# Shaping a nanobody against a DUF1330 protein

The target is a DUF1330 domain-containing protein from Cytophagales, possibly one domain of it: METPPKAYLVLDLEVTDPAGMARYREQALPLVVQYGGRTIIRELNPVTLEGDWKPKAFVVHEFKDREAALRFYHSEEYAPLKALRNASTRSNGVLVDGLS

The starting binder is a nanobody (VHH): QVQLVESGGGVVQPGRSLRLSCAASGSIFSILAMGWYRQAPGKQRELVASILSSTGSTNYADSVKGRFTISRDNSKNTMYLQMNSLKPEDTAVYYCYALIKEEGYSDAWGIYDYWGQGTQVTVSS

Backbone model:
Amino acid sequence: METPPKAYLVLDLEVTDPAGMARYREQALPLVVQYGGRTIIRELNPVTLEGDWKPKAFVVHEFKDREAALRFYHSEEYAPLKALRNASTRSNGVLVDGLS
Amino acid sequence: QVQLVESGGGVVQPGRSLRLSCAASGSIFSILAMGWYRQAPGKQRELVASILSSTGSTNYADSVKGRFTISRDNSKNTMYLQMNSLKPEDTAVYYCYALIKEEGYSDAWGIYDYWGQGTQVTVSS
């Protein structure tokens, strides 16, 4: 009966190849949907409040649980798209559980 | 601007069938994916079925596999969900979802998700 907490794939990105990033998003976002995820944050102009971190874009994909997010991330379908993202951006990513 | 309109919901007895439709209209460059979500009272909205435009690949929640079929008519920008062998646990508001590249500037970020307003499906004796 208990539902596992939602999981959040958090990415900060600096686009270095806009055409590559466009190709990535056209293929990756539908795949996120197919694995039960959805984008809940797409911030292209984050406001820096303090510190030296100056993200260019900030994206969060919500998944129903950590297992779903990991199935997406490690899927055969995502592997070439992950490579395309890494070739088209400087990015950092983490996967975290929400409180619920 | 893009609009999704669902139809086909209703009240039916267990074991019966319903067919949901979702029509997309507006300033659409391309539809990248479509799907159906459902939300029962007190529960989280969950993906029921999805279909990718590029490959036609489908995915289904385990609870509906073998009973529900998603399909798409690209000539009409319309998606369907055929729901057979309905059970009381299928009772929910069903939402059409689409991931759409809008007309206008071609950029890395011009892809948005859209939701319909929902259609009620009630399965009860």
């Amino acid at each position: 009966m208990e539902t596992p907490p939602k999981a959040y794939l958090v990415l900060d990105l600096e686009v270095t190849d806009p055409a590559g990033m466009a190709r990535y998003r056209e293929q990756a976002l539908p795949l996120v949907v197919q694995y039960g995820g959805r984008t809940i944050i797409r911030e292209l102009n984050p406001v820096t409040l303090e510190g030296d971190w100056k993200p260019k874009a900030f994206v969060v994909h919500e998944f129903k649980d950590r297992e779903a997010a990991l199935r997406f991330y490690h899927s055969e379908e995502y592997a070439p798209l992950k490579a395309l993202r890494n070739a088209s951006t400087r990015s950092n990513g983490v996967l975290v559980d929400g409180l619920s | 601007q893009v609009q999704l309109v669902e139809s086909g919901g209703g009240v039916v007895q267990p074991g019966r069938s319903l067919r949901l439709s979702c029509a997309a209209s507006g300033s659409i460059f391309s539809i990248l994916a479509m799907g159906w979500y459902r939300q029962a009272p007190g529960k989280q909205r969950e993906l029921v079925a999805s279909i990718l435009s590029s490959t036609g690949s489908t995915n289904y929640a385990d609870s509906v596999k073998g009973r529900f079929t998603i399909s798409r008519d690209n000539s009409k920008n319309t998606m369907y969900l055929q729901m057979n062998s309905l059970k009381p646990e299928d009772t929910a508001v069903y939402y059409c979802y689409a991931l759409i590249k809008e007309e206008g500037y071609s950029d890395a970020w011009g892809i948005y998700d859209y939701w319909g307003q929902g259609t009620q499906v009630t399965v009860s004796s």

The site includes a helical stretch of the target, from M21 to Q34, and neighboring strands bearing R42, A57 and V59. The binder initially meets it mostly through its three CDR loops, especially CDR3. Residues are numbered sequentially along each chain, without an antibody numbering scheme.

All structures and rankings here are computed predictions, and none is a laboratory measurement. Each trial makes substitutions in the incumbent, the best design so far, and is compared with it.

## The CDR3 tip and flanking loops

Problem: Trial 1 makes S30R in CDR1 and W109D in CDR3. S30 has no lasting contact, while W109 packs against target M21, R25, R42, L44, A57 and V59. How does the exchange fare?

Solution: It ranks better and becomes the incumbent. R30 forms a salt bridge with target E26, and D109 pairs with target R25 and R42. Complementary charges plausibly offset the lost packing, though neither substitution is tested alone.

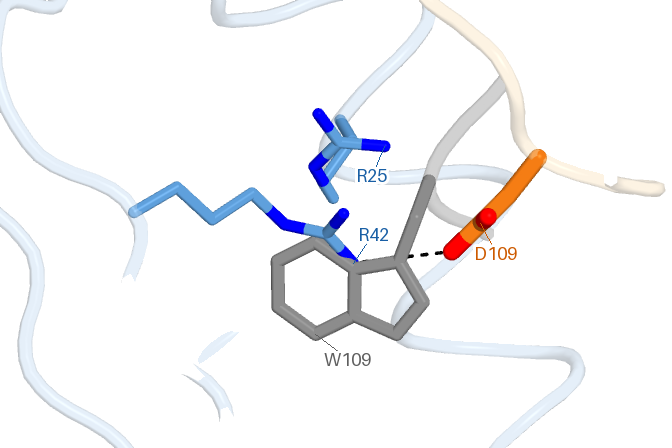
W109D beside target R25 and R42, with the old side chain gray, the new one orange and target residues blue. Each close-up shows one of several predicted models, with close polar atoms joined by dashes; the description keeps to bonds found in a majority of the models.

Problem: Trial 2 makes A108P, D109W and D113E in CDR3. A108 now has no steady contact, D109 holds its salt bridges, and D113 grazes target R38 and T39. What follows?

Solution: The design ranks worse. P108 packs against target M21 and A22, and W109 regains a broad contact, but E113 remains peripheral. The new packing may not repay the loss of the aspartate's salt bridges.

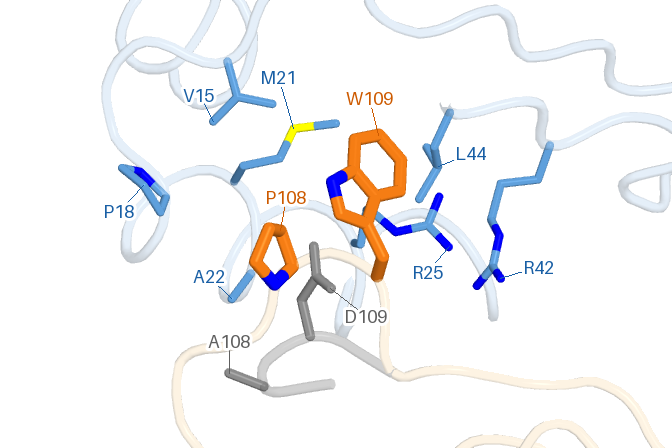
D109W and A108P near target M21, A22, R25 and R42.

Problem: Trial 3 repeats A108P, D109W and D113E and adds S57K in CDR2, where the serine hydrogen-bonds to target Q34. Where does this combination land?

Solution: It ranks better, and all four substitutions carry forward. K57 packs against target Q34 and forms a salt bridge with target E77. W109 lies against target L13, V15, R25, R42, L44 and A57, while E113 engages target T39 and R42. Only S57K separates this design from the previous one, so the lysine makes the difference here, perhaps by settling the whole binder into a more favorable position.

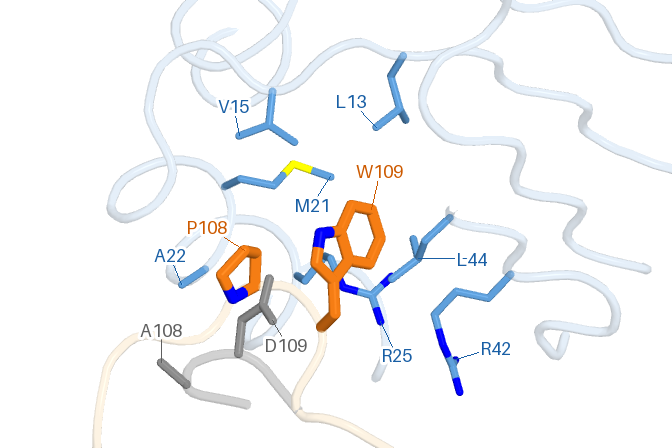
D109W and A108P among target L13, V15, M21, R25 and R42.

Problem: Trial 4 makes R30S, K57S, G110D and E113D. R30, K57 and E113 pair with target E26, E77 and R42 respectively, and G110 has no regular partner. How does it rank?

Solution: Worse. All three salt bridges disappear, S57 hydrogen-bonds to target Q34, and D110 finds no partner. The missing charge pairs are the likely cost; aspartate at 113 keeps the charge but may lack the reach.

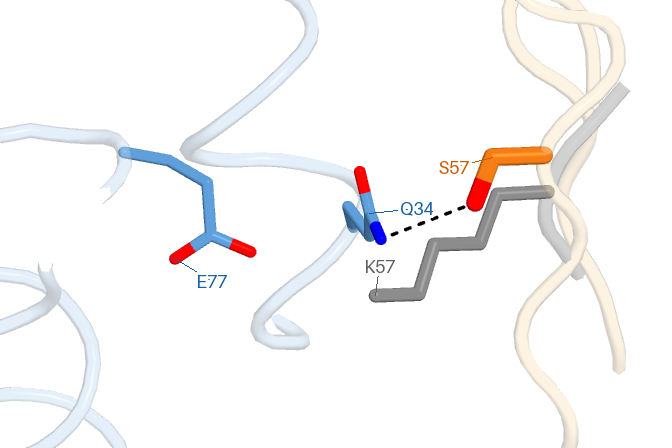
K57S beside target Q34 and E77.

Problem: Trial 5 makes K101R, W109Y, Y112D and E113D. K101 pairs with target E26, W109 covers the target strands, Y112 brushes target R42, and E113 binds target T39 and R42. What happens?

Solution: The variant ranks far worse. R101 keeps the salt bridge, but Y109 loses target L13, V15, L44 and A57, and neither aspartate makes a firm contact. Reduced hydrophobic burial and the lost bonds at 113 probably both contribute.

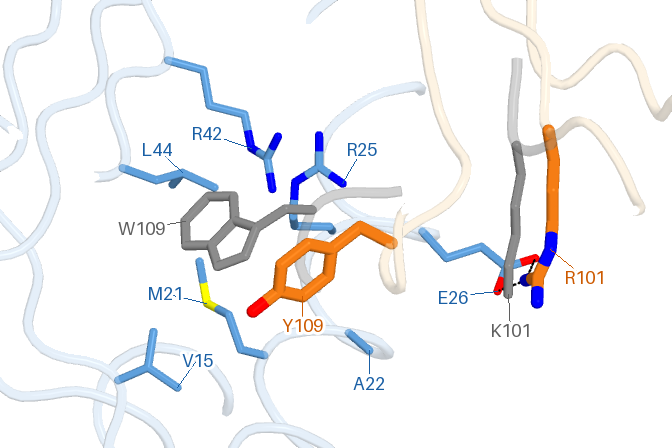
W109Y and K101R near target M21, R25, E26 and R42.

## Along the target helix

Problem: Trial 6 makes A33V, S106R and I111V. Binder A33 touches target V33, S106 skims target A22, and I111 packs against target R25, E26 and L29. Does the ranking move?

Solution: It stays about the same, and the incumbent remains. The valine at 33 adds target P30, V111 loses target R25, and R106 has no steady partner. These positions may be tolerant, or small gains and losses may cancel.

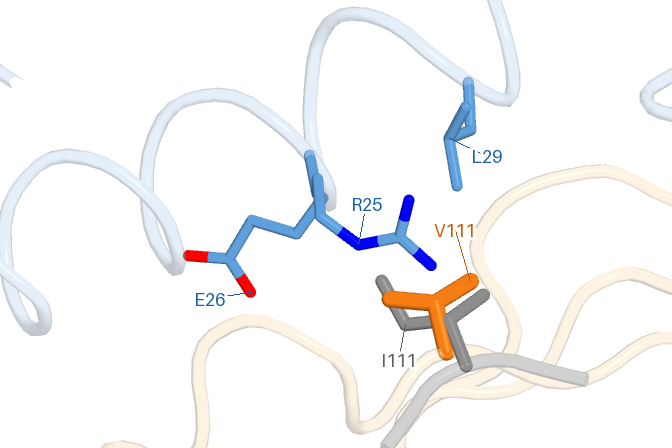
I111V beside target R25, E26 and L29.

Problem: Trial 7 combines L99I with W109D. L99 rests on target L29 and P30, and W109 on the target strands. How does the pair do?

Solution: It ranks worse. I99 keeps its partners and adds target V33. D109 pairs with target R25 but, unlike in trial 1, misses target R42. One salt bridge may be too little return for the ring's packing, so the value of aspartate seems to depend on context.

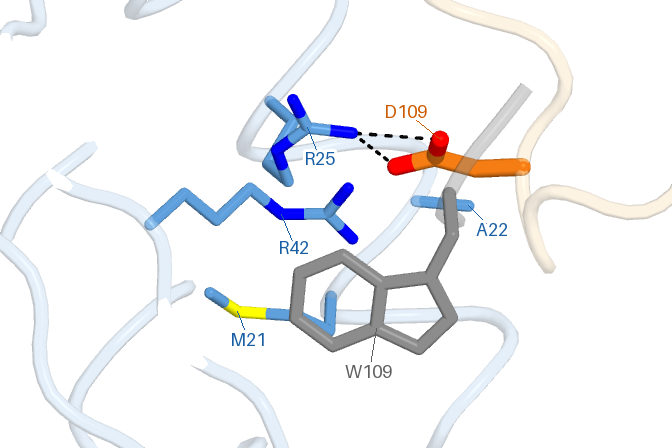
W109D near target M21, A22, R25 and R42.

Problem: Trial 8 makes Y97F and L99P. Y97 lightly touches target V33 and R38, and L99 packs against target L29 and P30. What is the effect?

Solution: A worse ranking. Both new residues contact target V33, but position 99 loses its former partners and E113 loses its salt bridge. Proline probably cannot reach as leucine does, and it may distort the base of CDR3.

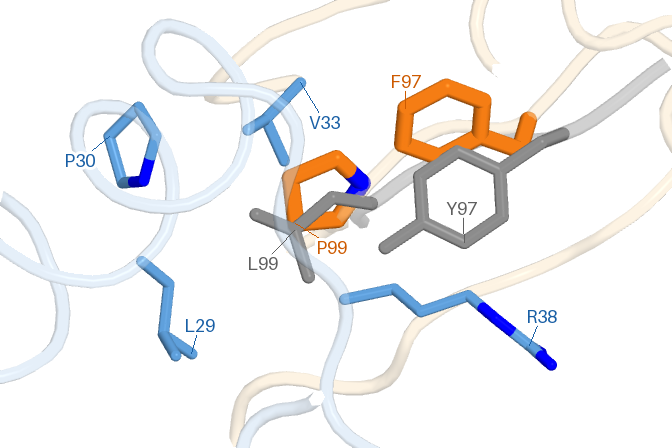
L99P and Y97F near target L29, P30, V33 and R38.

Problem: Trial 9 makes R30I, S50T, L99E and S106Y. R30 pairs with target E26, L99 covers target L29 and P30, and S50 and S106 graze target V33 and A22 respectively. How does this set compare?

Solution: It ranks far worse. I30 and Y106 have no steady contacts, while T50 and E99 pack against target V33, the glutamate also meeting target L29. Placing a charge on this nonpolar surface is probably costly, as is losing the salt bridges at 30 and 113.

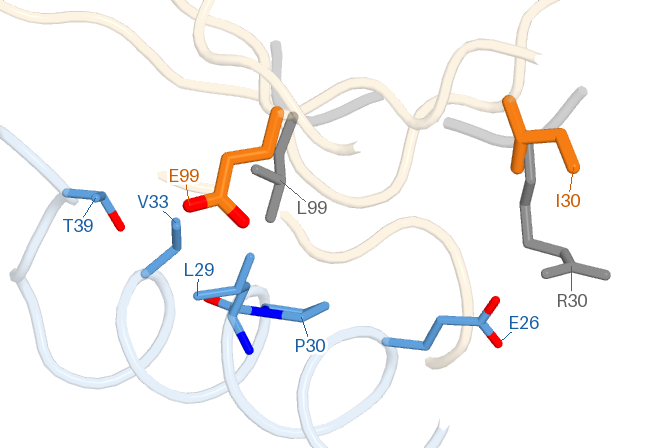
L99E and R30I near target E26, L29, P30 and V33.

Problem: Trial 10 makes L32N, S50R, K57R and K101T. L32 packs against target E26 and P30, S50 brushes target V33, and the lysines pair with target E77 and E26. What results?

Solution: The design ranks far worse, and the binder shifts. N32 keeps only target E26, R50 meets target P30, and R57, T101 and R30 all lack salt bridges. The bulky arginine at 50 may displace the binder, although four changes leave the cause uncertain.

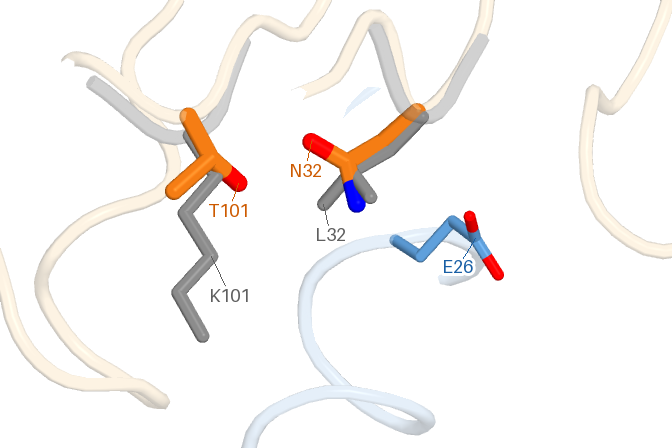
L32N and K101T beside target E26.

## The helix end and adjoining strands

Problem: Trial 11 makes L32F, Y97R and E113Y. L32 touches target E26 and P30, Y97 skims target V33 and R38, and E113 binds target T39 and R42. Where does it rank?

Solution: Far worse than the incumbent. F32 keeps the leucine's partners, but R97 sits close to the like charge of target R38, and Y113 only packs against target T39. Adding positive charge while removing an acid probably suits this basic patch poorly.

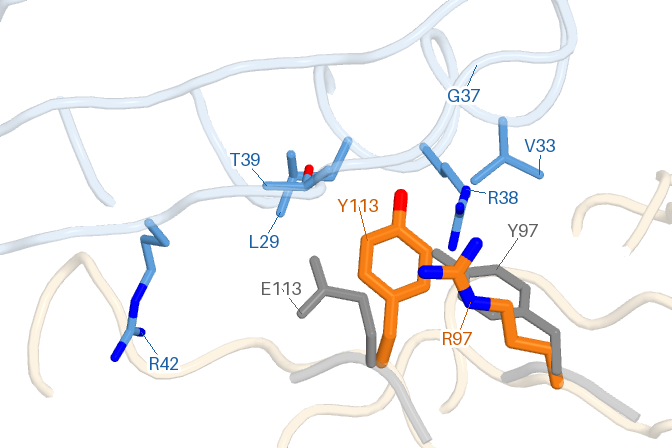
E113Y and Y97R near target R38, T39 and R42.

Problem: Trial 12 makes A33S and K57R. Binder A33 packs against target V33, and K57 meets target Q34 and E77. What do two conservative substitutions do?

Solution: They rank far worse. S33 contacts target P30 instead, and R57 keeps the salt bridge with target E77. A hydroxyl may be unwelcome on this nonpolar face, but the contacts do not explain so large a drop.

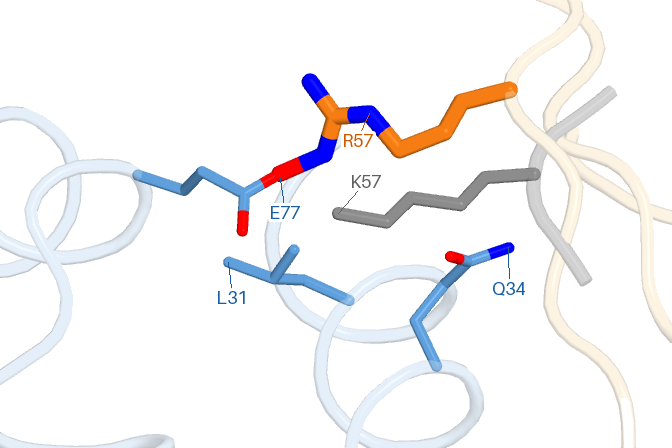
K57R beside target L31, Q34 and E77.

Problem: Trial 13 makes D107M and W109M. D107 grazes target A22, and W109 packs against the target strands. How do two methionines fare?

Solution: This design ranks worse. Neither methionine holds a steady contact, and P108 loses target M21 and A22. The loop tip appears to disengage, suggesting that hydrophobicity alone is insufficient.

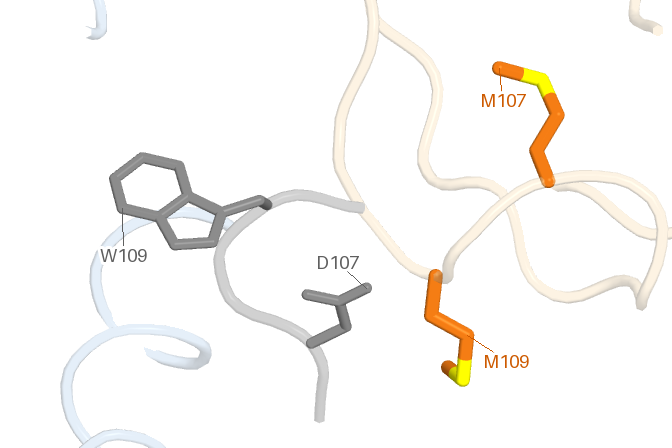
W109M and D107M, with no target residue close enough to be drawn.

Problem: Trial 14 makes R30Y, K57Q, N59S and W109Y. R30 and K57 pair with target E26 and E77, N59 skims target V33 through G36, and W109 covers the target strands. What is the outcome?

Solution: The ranking is worse. Q57 and S59 hydrogen-bond to target Q34, but the salt bridges at 30 and 57 are gone. Y109 sits by target A22 and R25, missing the hydrophobic strand residues as in trial 5. The new bonds probably cannot cover these losses.

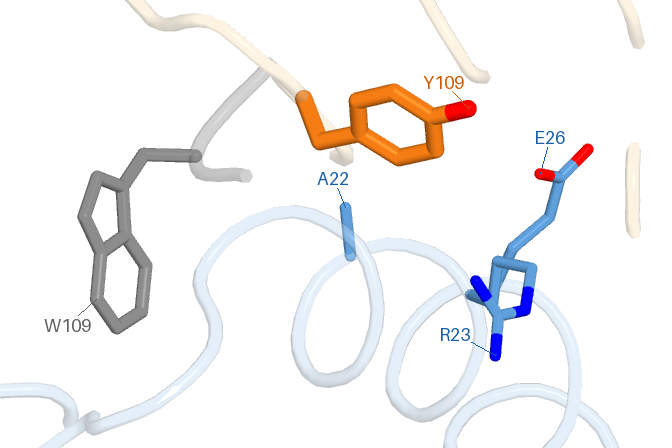
W109Y near target A22, R23 and E26.

Problem: Trial 15 makes L52F, S106M and Y112F. L52 packs against target P30, V33 and Q34, while S106 and Y112 brush target A22 and R42 respectively. How does it compare?

Solution: It ranks far worse. F52 trades target V33 for L31, M106 reaches target A19, and F112 packs against target R42, which loses its salt bridge with E113. The larger ring at 52 may disturb the fit, though it is not tested alone.

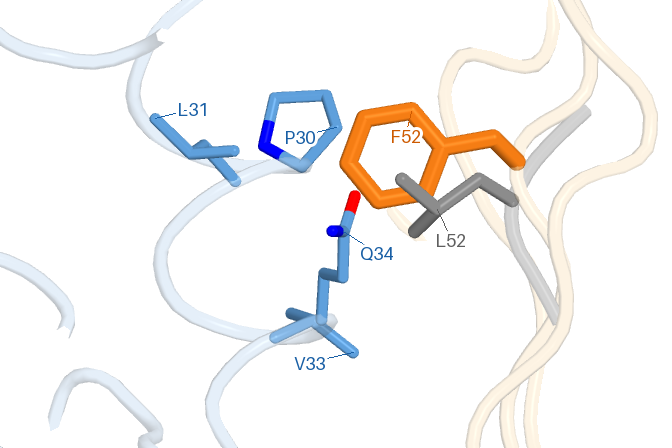
L52F beside target P30, L31, V33 and Q34.

Problem: Trial 16 makes Y97R and S106L. Y97 lightly contacts target V33 and R38, and S106 target A22. What follows?

Solution: The variant ranks worse. L106 gains packing against target A19 and A22, while R97 lies against target R38 and E113 loses its hydrogen bond to target T39. As in trial 11, neighboring arginines are a plausible liability.

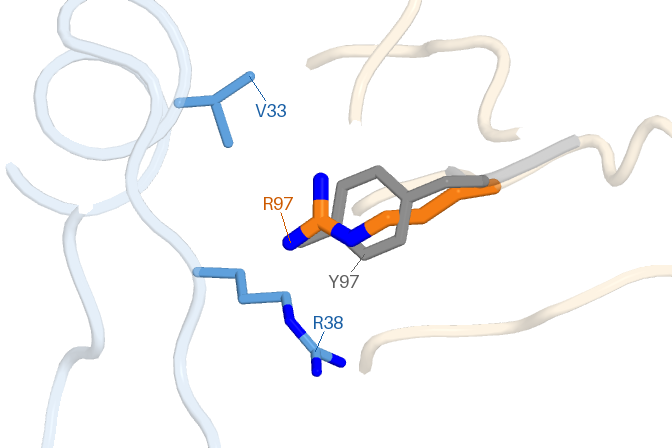
Y97R beside target V33 and R38.

Problem: Trial 17 pairs S106L with E113K. S106 skims target A22, and E113 binds target T39 and R42. How does this rank?

Solution: Far worse. L106 packs as in the previous trial. K113 hydrogen-bonds to the backbone of target T39, but loses the salt bridge and approaches target R38. Attraction has probably given way to repulsion.

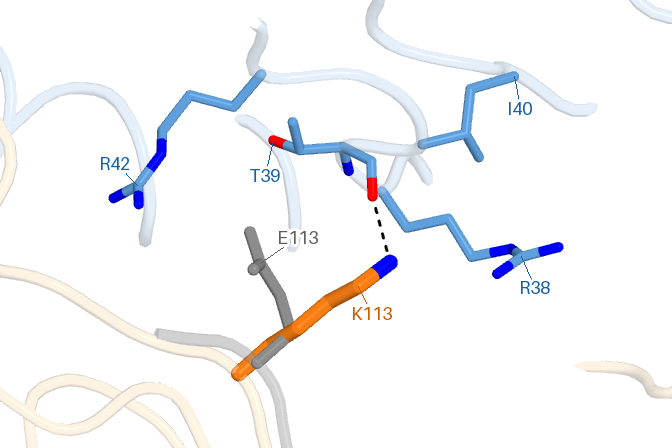
E113K near target R38, T39 and R42.

## In and around the CDR contacts

Problem: Trial 18 makes I28N in CDR1 and E102D and G110D in CDR3. None of the old residues steadily touches the target. Does anything change?

Solution: The design ranks better, and all three substitutions are kept. The new residues make no steady contacts either, although I111 gains a backbone hydrogen bond to target R25 and L32 loses target E26. An effect on loop shape is possible, but the contacts leave the gain largely unexplained.

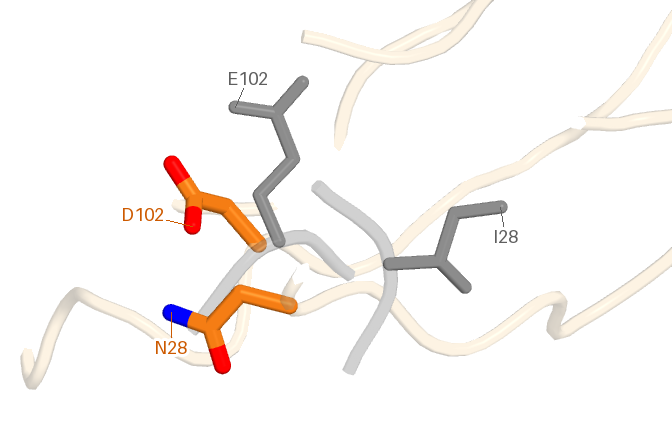
I28N and E102D, with no target residue near enough to be drawn.

Problem: Trial 19 makes R30M, L52E, L99R and I111V. R30 pairs with target E26, L52 packs against target P30 and Q34, L99 against target L29 and P30, and I111 against target R25, E26 and L29. What happens?

Solution: It ranks far worse, and the prediction cannot place the binder reliably, so no new contacts can be assigned. Charging two leucines that face the helix, while removing a salt bridge, is a likely cause.

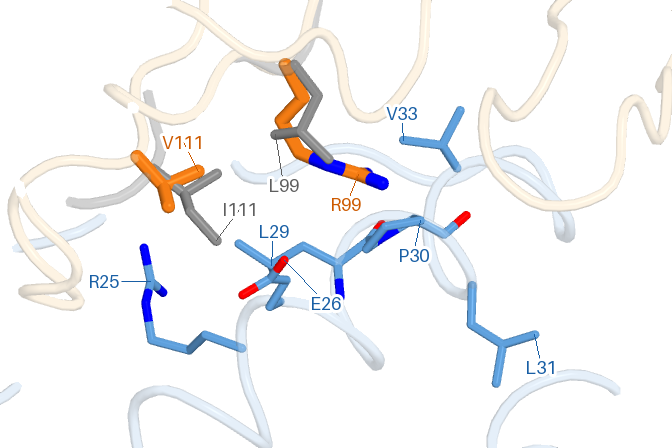
I111V and L99R, overlaid on the incumbent's pose near target R25, E26, L29 and P30.

## The whole interface

The best design overall comes from trial 18: QVQLVESGGGVVQPGRSLRLSCAASGSNFRILAMGWYRQAPGKQRELVASILSSTGKTNYADSVKGRFTISRDNSKNTMYLQMNSLKPEDTAVYYCYALIKDEGYSDPWDIYEYWGQGTQVTVSS

It carries I28N, S30R, S57K, E102D, A108P, G110D and D113E, with the original tryptophan restored at 109. It ranks far better than the start, and its predicted interface is confident.

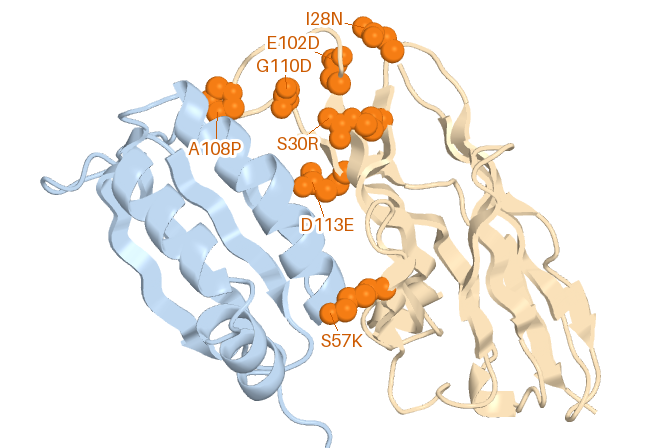
The whole final complex, with the target pale blue, the binder pale orange and side chains that differ from the start as orange spheres.

The predictions favor a nonpolar center bordered by matched charges. Aliphatic binder residues L32, A33, L52, L99 and I111 cover the target helix around L29, P30 and V33. At the CDR3 tip, P108 rests on the helix while W109 reaches target L13, V15, L44, A57 and V59. Tyrosine and methionine do not reproduce that packing, and aspartate appears in an improved design only when it pairs with both target R25 and R42.

Around the edge, the favored charges are binder R30 and K101 for target E26, K57 for target E77, and E113 for target R42. Lysine at 57 has the most direct support, since most other preferences are inferred from combined substitutions. The framework also contributes, with Y37 and W115 against target R38 and D62 paired with target K64.

The predictions argue against charged residues at 52 or 99, proline at 99, positive charge at 97 or 113 near target R38, and giving up the salt bridges around the edge.